# Reading a minibinder interface on a Chromobacterium DUF2628 protein

The surface this binder covers is largely helical and rich in aromatic side chains, with polar and charged residues on the neighboring strands and loops. It belongs to a DUF2628 domain-containing protein from Chromobacterium, and the sequence shown may be just one domain. The binder is a 63-residue miniprotein that lays two helices against it.

Target sequence: MVILGGSMHSWKLYSVNGKSIVALKEGMNWFAFFFGGAWAFFHRLYWQGAVGVLLAILLNGFLEFHPFLGLVLGLLVSSIYGFYANVWRGKSLLKKGYVNDQTLRAKSSRDAIVEYKRIVEGLSIGRGF

Starting binder: MSPSEERKEEFTEELDQFIEEFLEEFVEEASFGEIFEVFFLRQKFGPVFDFLFLFLIFFYELQ

The predicted pose of the binder on its target:
């Protein structure tokens, strides 16, 4: 489906030999914001996952006694996970041998990956194989 | 990296992209009250949702 009026984002492109390409958005990761520690475990970020699940349990208990403060603290924790998620993923990818080749502006990760492939193919042709 | 691990990583990235696009659309289209309700429910039932999601992740990793 073509999405009209979507926002442009900056994407950091990570690649290994041009075959395995991951695009990470610079800015908020809403999956991580809403899912917190569970999101971290999904990406095998075990430390961030364990801390996030522990915080969710503590804040759930804390919410019973101090609902307003609990919600504010929960928002803070969720915001930390949302804003730092892609930094943590980027560091993990670098440890796996990915190279952060460039940053592209696009409306989606798919568009960023397509444009990155075109650039890499263009450079290969231009360099005379 | 084994072929099965490569497929899991590709599926993980595809699912992540789908969920992020869905949530981004939700945040852009929803009213502030709707966003607050979702966040409040996530906080109130946070451990339950975390447990269920971790169970699904664990089962997925066994495949």
């Amino acid at each position: 489906m073509v999405i009209l009026g979507g926002s442009m984002h900056s994407w950091k492109l990570y690649s290994v030999n041009g075959k395995s390409i991951v695009a990470l958005k610079e800015g908020m990761n809403w999956f991580a914001f809403f899912f917190g520690g569970a999101w971290a475990f999904f990406h095998r970020l075990y430390w961030q996952g364990a801390v996030g699940v522990l915080l969710a349990i503590l804040l759930n208990g804390f919410l019973e006694f101090h609902p307003f403060l609990g919600l504010v603290l929960g928002l803070l924790v969720s915001s930390i996970y949302g804003f730092y998620a892609n930094v943590w993923r980027g560091k993990s990818l670098l440890k796996k041998g990915y190279v952060n080749d460039q940053t592209l502006r696009a409306k989606s990760s798919r568009d960023a990956i397509v444009e990155y492939k075109r650039i890499v193919e263009g450079l290969s042709i231009g360099r005379g194989f | 990296m084994s072929p099965s691990e490569e497929r899991k990583e590709e599926f993980t990235e595809e699912l992540d992209q789908f969920i992020e696009e869905f949530l981004e659309e939700f945040v852009e289209e929803a009213s502030f009250g709707e966003i607050f309700e979702v966040f409040f429910l996530r906080q109130k039932f946070g451990p339950v949702f975390d447990f269920l999601f971790l169970f699904l992740i664990f089962f997925y990793e066994l495949q």

All structures here are computer models, and every effect on binding is predicted from them rather than measured. Each mutant carries one mutation in the binder and is compared with the baseline, the best design up to that point.

## 1. Ile57Leu

Ile57Leu is expected to bind about as well as the starting design. From the binder's second helix, both isoleucine and leucine rest against target Phe41 and Phe42. The two are equal in size and similarly hydrophobic, which probably makes them interchangeable here. Binder Gln43 loses its hydrogen bond to target Ser78 at no evident cost. The baseline keeps Ile57.

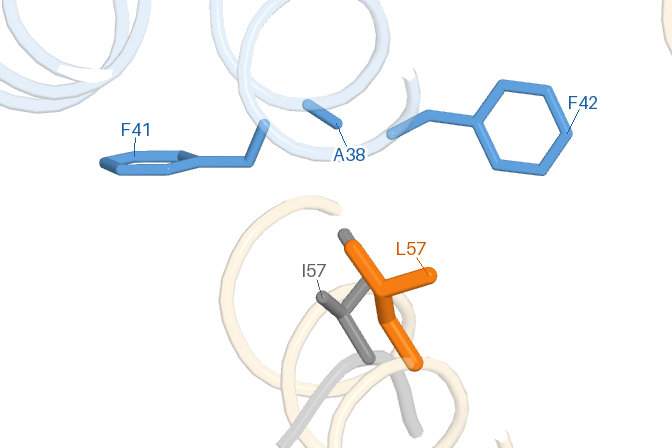
Ile57Leu beside target Ala38, Phe41 and Phe42, with the old side chain gray, the new one orange and target residues blue. Each close-up shows one of several predicted models, with close polar atoms joined by dashes; the text goes by what most predictions agree on, which may be fewer bonds.

## 2. Glu21Ile

With Glu21Ile, predicted binding is essentially unchanged. The glutamate, in the first helix, forms a salt bridge with target Arg110, whereas isoleucine finds no lasting partner. This ion pair seems to contribute little, as is common when water competes for both charges. Glu21 stays.

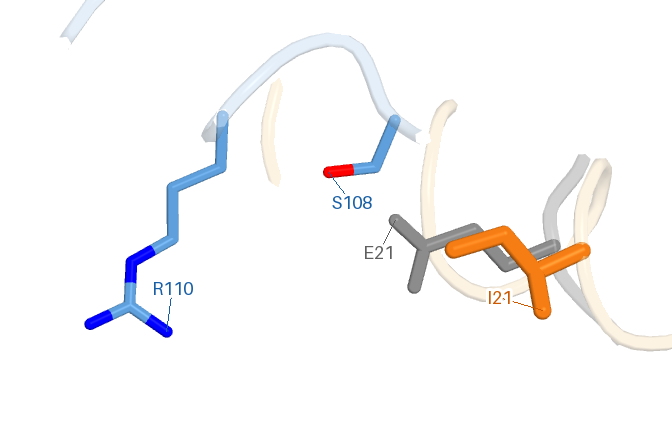
Glu21Ile with target Ser108 and Arg110.

## 3. Glu61Met

The Glu61Met mutant is expected to be a weaker binder. Near the end of the second helix, Glu61 forms a salt bridge with target Arg44. Methionine still lies against the arginine but cannot complement its charge, which likely explains the loss, although binder Gln43 also lets go of target Gly74 and Ser78. The mutation is dropped.

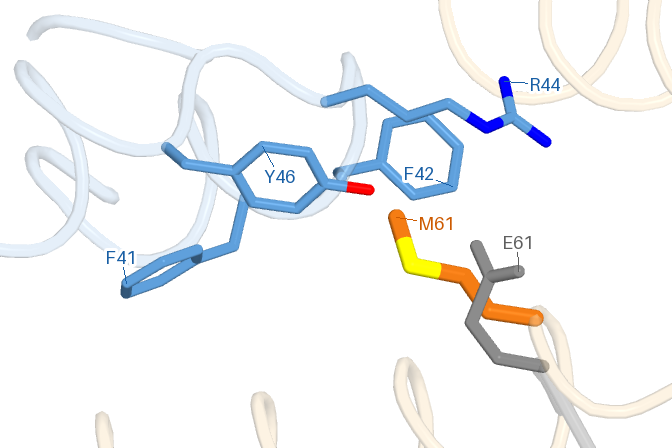
Glu61Met with target Phe41, Phe42, Arg44 and Tyr46.

## 4. Glu24Asp

Glu24Asp makes no appreciable difference to expected binding. In the first helix, Glu24 hydrogen-bonds to target His9, touches target Trp30 and forms a salt bridge with target Lys25. The shorter aspartate retains only the salt bridge, while the contacts of binder Glu20 rearrange nearby. Keeping the negative charge may be enough. The baseline is unchanged.

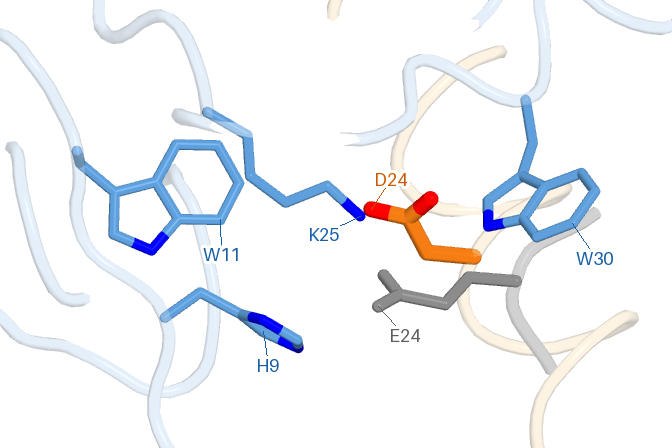
Glu24Asp with target His9, Trp11, Lys25 and Trp30.

## 5. Phe40Tyr

Phe40Tyr is expected to give a stronger binder. Either ring leans from the second helix onto target Leu71, and the added hydroxyl has no evident partner. Binder Gln43 trades its contacts with target Gly74 and Ser78 for a hydrogen bond to the backbone of target Gly70. A small shift in the helix might help, but the contacts do not establish the cause. Tyr40 enters the baseline.

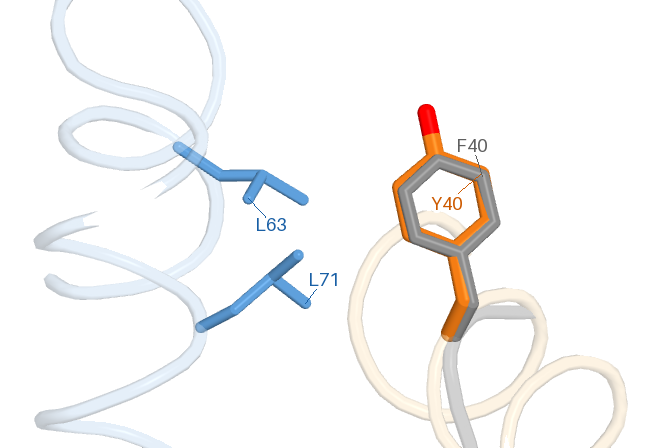
Phe40Tyr with target Leu63 and Leu71.

## 6. Glu6Asn

Glu6Asn should bind much as the new baseline does, according to the prediction. Early in the first helix, Glu6 only grazes target Lys19, and asparagine makes no persistent contact, so little seems to be at stake. Binder Gln43 returns to target Gly74 and gives up the Gly70 bond, casting doubt on that bond as the source of the previous gain. Glu6 is retained.

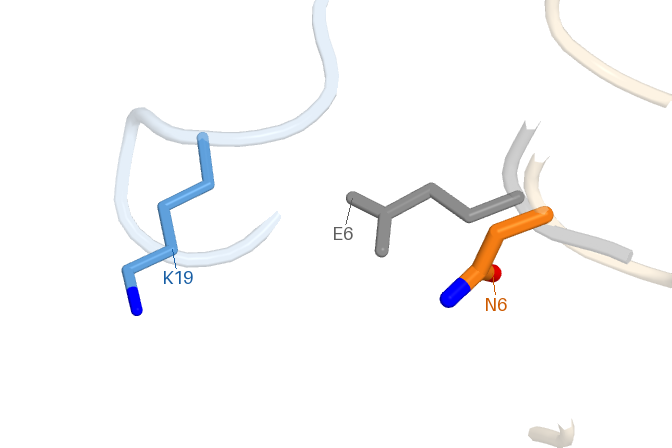
Glu6Asn with target Lys19.

## 7. Glu6Lys

For Glu6Lys, the expectation is neither a stronger nor a weaker binder. Lysine likewise has no stable contact with the target. Since acidic, neutral and basic residues fare alike, this position probably lies too far from target Lys19 for charge to matter. The mutation is not carried forward.

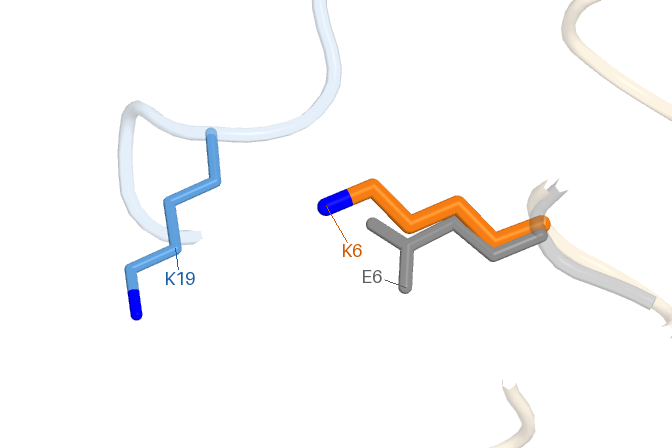
Glu6Lys with target Lys19.

## 8. Leu54Met

A weaker binder is expected from Leu54Met. Both residues reach from the second helix to target Phe41, but in the mutant, binder Phe53 loses touch with target Phe35, while binder Pro47 gains target Ala56. Branched leucine may fill this space more snugly than the longer, more flexible methionine. Leu54 stays.

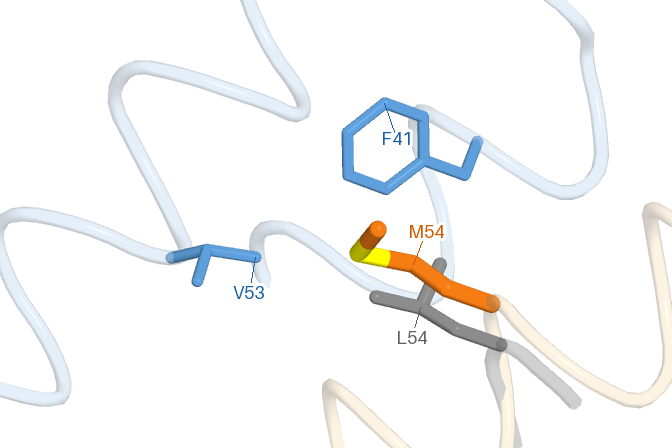
Leu54Met with target Phe41 and Val53.

## 9. Leu15Ile

Leu15Ile is expected to be a stronger binder. Isoleucine preserves this first-helix position's contact with target Phe42, and binder Tyr60 now meets the same ring. Moving the branch closer to the backbone may let both helices close around that phenylalanine. The gain comes even though binder Lys8 approaches the like-charged target Arg44 and binder Glu28 loses a hydrogen bond to target Ser7. Ile15 joins Tyr40 in the baseline.

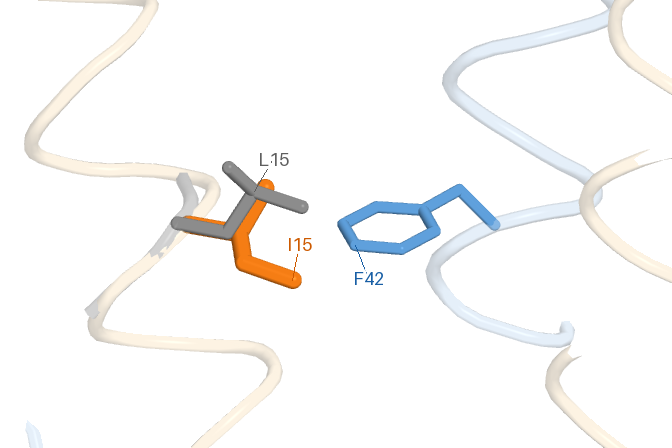
Leu15Ile with target Phe42.

## 10. Phe53His

Phe53His is expected to bind far more weakly. The phenylalanine, in the second helix, nestles against target Phe35 and Ala38, while the smaller, more polar histidine holds no steady contact. Binder Leu23 also parts from target Phe35, and binder Tyr60 from target Phe42. A nonpolar ring here appears to support the surrounding packing, so the baseline keeps it.

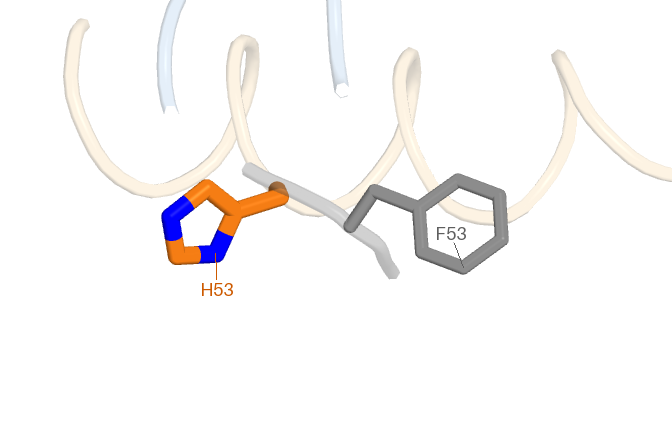
Phe53His, with the old binder superimposed on the new pose.

## 11. Ile57Val

The prediction for Ile57Val is a weaker binder. Valine, one carbon shorter, still touches target Phe42 but no longer reaches Phe41. Leucine reached both and was tolerated, which suggests that length matters more than branching at this position. Ile57 remains.

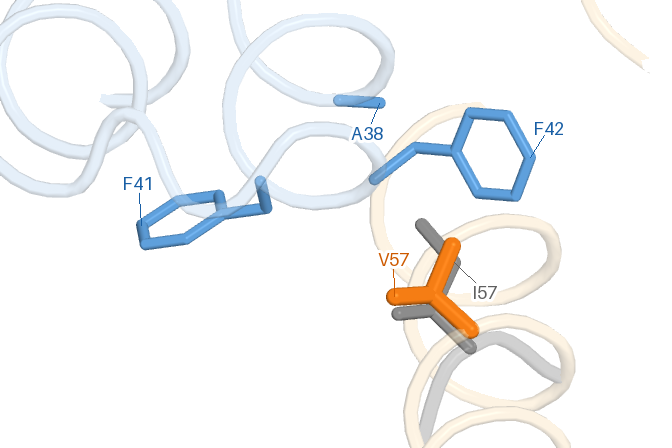
Ile57Val with target Ala38, Phe41 and Phe42.

## 12. Gln17His

Gln17His leaves expected binding roughly where it was. Glutamine in the first helix both hydrogen-bonds to and lies against target Ser109. Histidine keeps the hydrogen bond, and binder Glu24 gains contact with target His9. Either polar side chain seems adequate, and the baseline keeps Gln17.

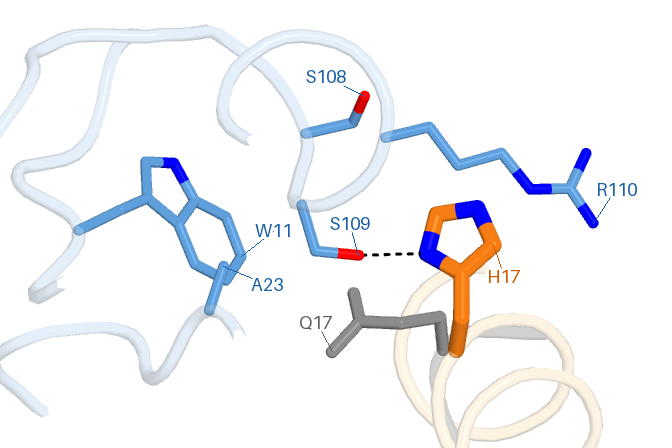
Gln17His with target Trp11, Ala23, Ser108, Ser109 and Arg110.

## 13. Arg42Tyr

With Arg42Tyr, the design is expected to be a much weaker binder. From the second helix, arginine rests on target Phe35 and hydrogen-bonds to the backbone of target Phe34 and Phe35. Tyrosine touches both residues but makes neither bond, and binder Leu23 and Tyr60 lose their contacts with target Phe35 and Phe42, respectively. Arginine's reach and its ability to donate to backbone carbonyls probably matter more than added aromatic surface. Arg42 is kept.

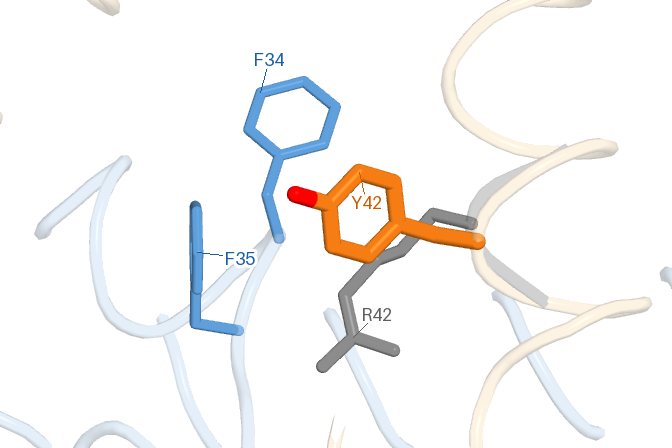
Arg42Tyr with target Phe34 and Phe35.

## 14. Asp50Asn

Asp50Asn is expected to weaken binding sharply. Asp50, in the second helix, sits against target Val53; asparagine merely brushes that residue and target Phe35, Ala38 and Ala56. Binder Arg42 also loses its packing and backbone hydrogen bond at target Phe35. Aspartate's charge may hold the arginine in place from two helical turns away, though that link is an inference. Asp50 stays.

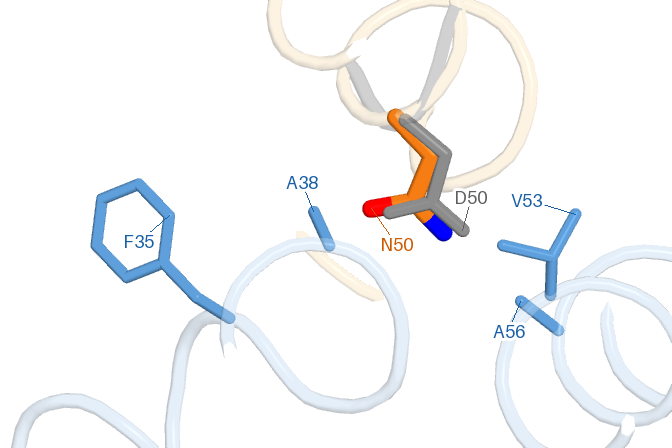
Asp50Asn with target Phe35, Ala38, Val53 and Ala56.

## 15. Glu28Lys

A stronger binder is expected from Glu28Lys. In the baseline, this first-helix glutamate scarcely reaches Ser7 in a target loop, whereas the longer lysine hydrogen-bonds to it. That bond may contribute, as might relief of repulsion on a very acidic helix; the mutant cannot separate the two. Lys28 joins Ile15 and Tyr40 in the baseline.

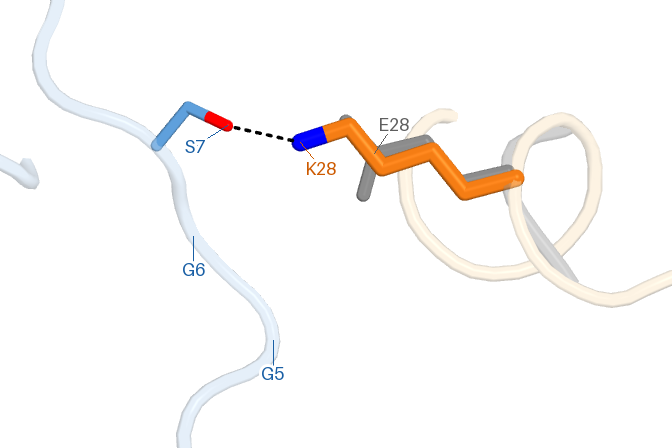
Glu28Lys with target Gly5, Gly6 and Ser7.

## 16. Glu20Phe

Glu20Phe is expected to be a weaker binder. From the first helix, Glu20 forms a salt bridge with target Lys25 and accepts hydrogen bonds from the backbone of target Trp30 and Phe31. Phenylalanine lies against target Trp11, Lys25 and Asn29 but can supply none of these polar interactions, likely leaving the backbone amides without a partner. Binder Lys28 also loses its bond to target Ser7. The mutation is dropped.

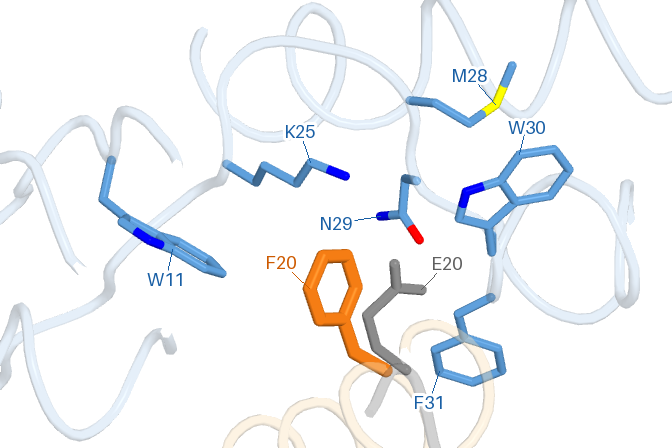
Glu20Phe with target Trp11, Lys25, Met28, Asn29, Trp30 and Phe31.

## 17. Val38Met

For Val38Met, expected binding is weaker. Both side chains meet target Phe34 from the second helix, and nothing changes elsewhere, so the contacts do not explain the result. Methionine may simply add bulk and flexibility where compact valine already fits. Val38 is retained.

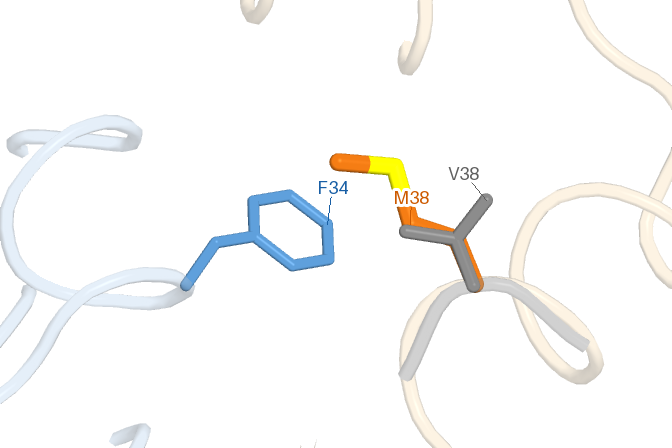
Val38Met with target Phe34.

## 18. Glu61Phe

The Glu61Phe mutant is expected to be a far weaker binder. Its ring lies against target Phe42 and Arg44, but the salt bridge to the arginine is gone. Even moving binder Lys8 away from that like charge does not compensate. Together with the methionine mutant, this suggests that position 61 needs an acidic side chain. Glu61 stays.

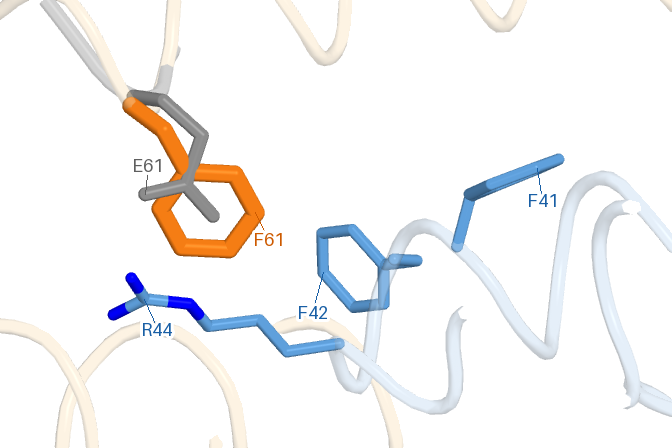
Glu61Phe with target Phe41, Phe42 and Arg44.

## What the target wants from a binder

The best design is Leu15Ile/Glu28Lys/Phe40Tyr. It is expected to be a much stronger binder than the starting design, and its interface is modelled with confidence.

Final binder: MSPSEERKEEFTEEIDQFIEEFLEEFVKEASFGEIFEVFYLRQKFGPVFDFLFLFLIFFYELQ

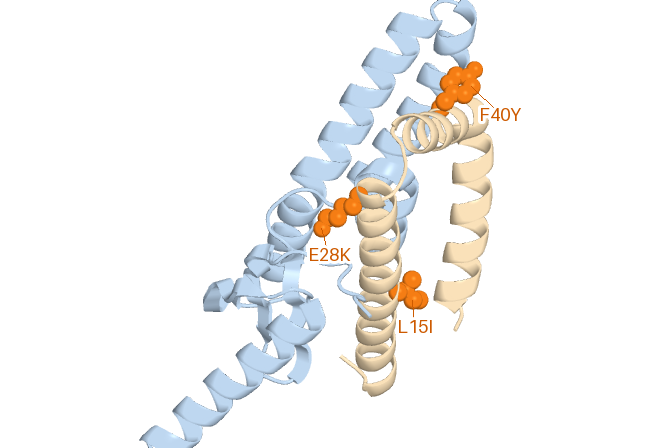
The final complex, with the target pale blue, the binder pale orange and the side chains that differ from the start as orange spheres.

The predictions favor closely fitted nonpolar side chains over the target's phenylalanines: binder Phe53 on target Phe35, Val38 on Phe34, Leu54 on Phe41, Ile15 on Phe42, and isoleucine or leucine at position 57 spanning Phe41 and Phe42. Binder Ile19, Leu23, Val27 and Phe39 extend this packing, though they are untested. Tyrosine is preferred to phenylalanine at binder position 40, beside target Leu71.

They also favor particular polar residues: binder Glu20 and Arg42 for the target backbone, Asp50 possibly in support of that arginine, Glu61 for target Arg44, and Lys28 for target Ser7. Binder positions 6, 17, 21 and 24 tolerate the substitutions tried.

The changes to avoid, by these predictions, are replacing binder Glu20, Arg42 or Glu61 with hydrophobic or aromatic residues, neutralizing Asp50, making position 53 polar, shortening position 57, and putting methionine at 38 or 54. Aromatic as this surface is, the models favor exact fit and satisfied polar groups over extra hydrophobic bulk.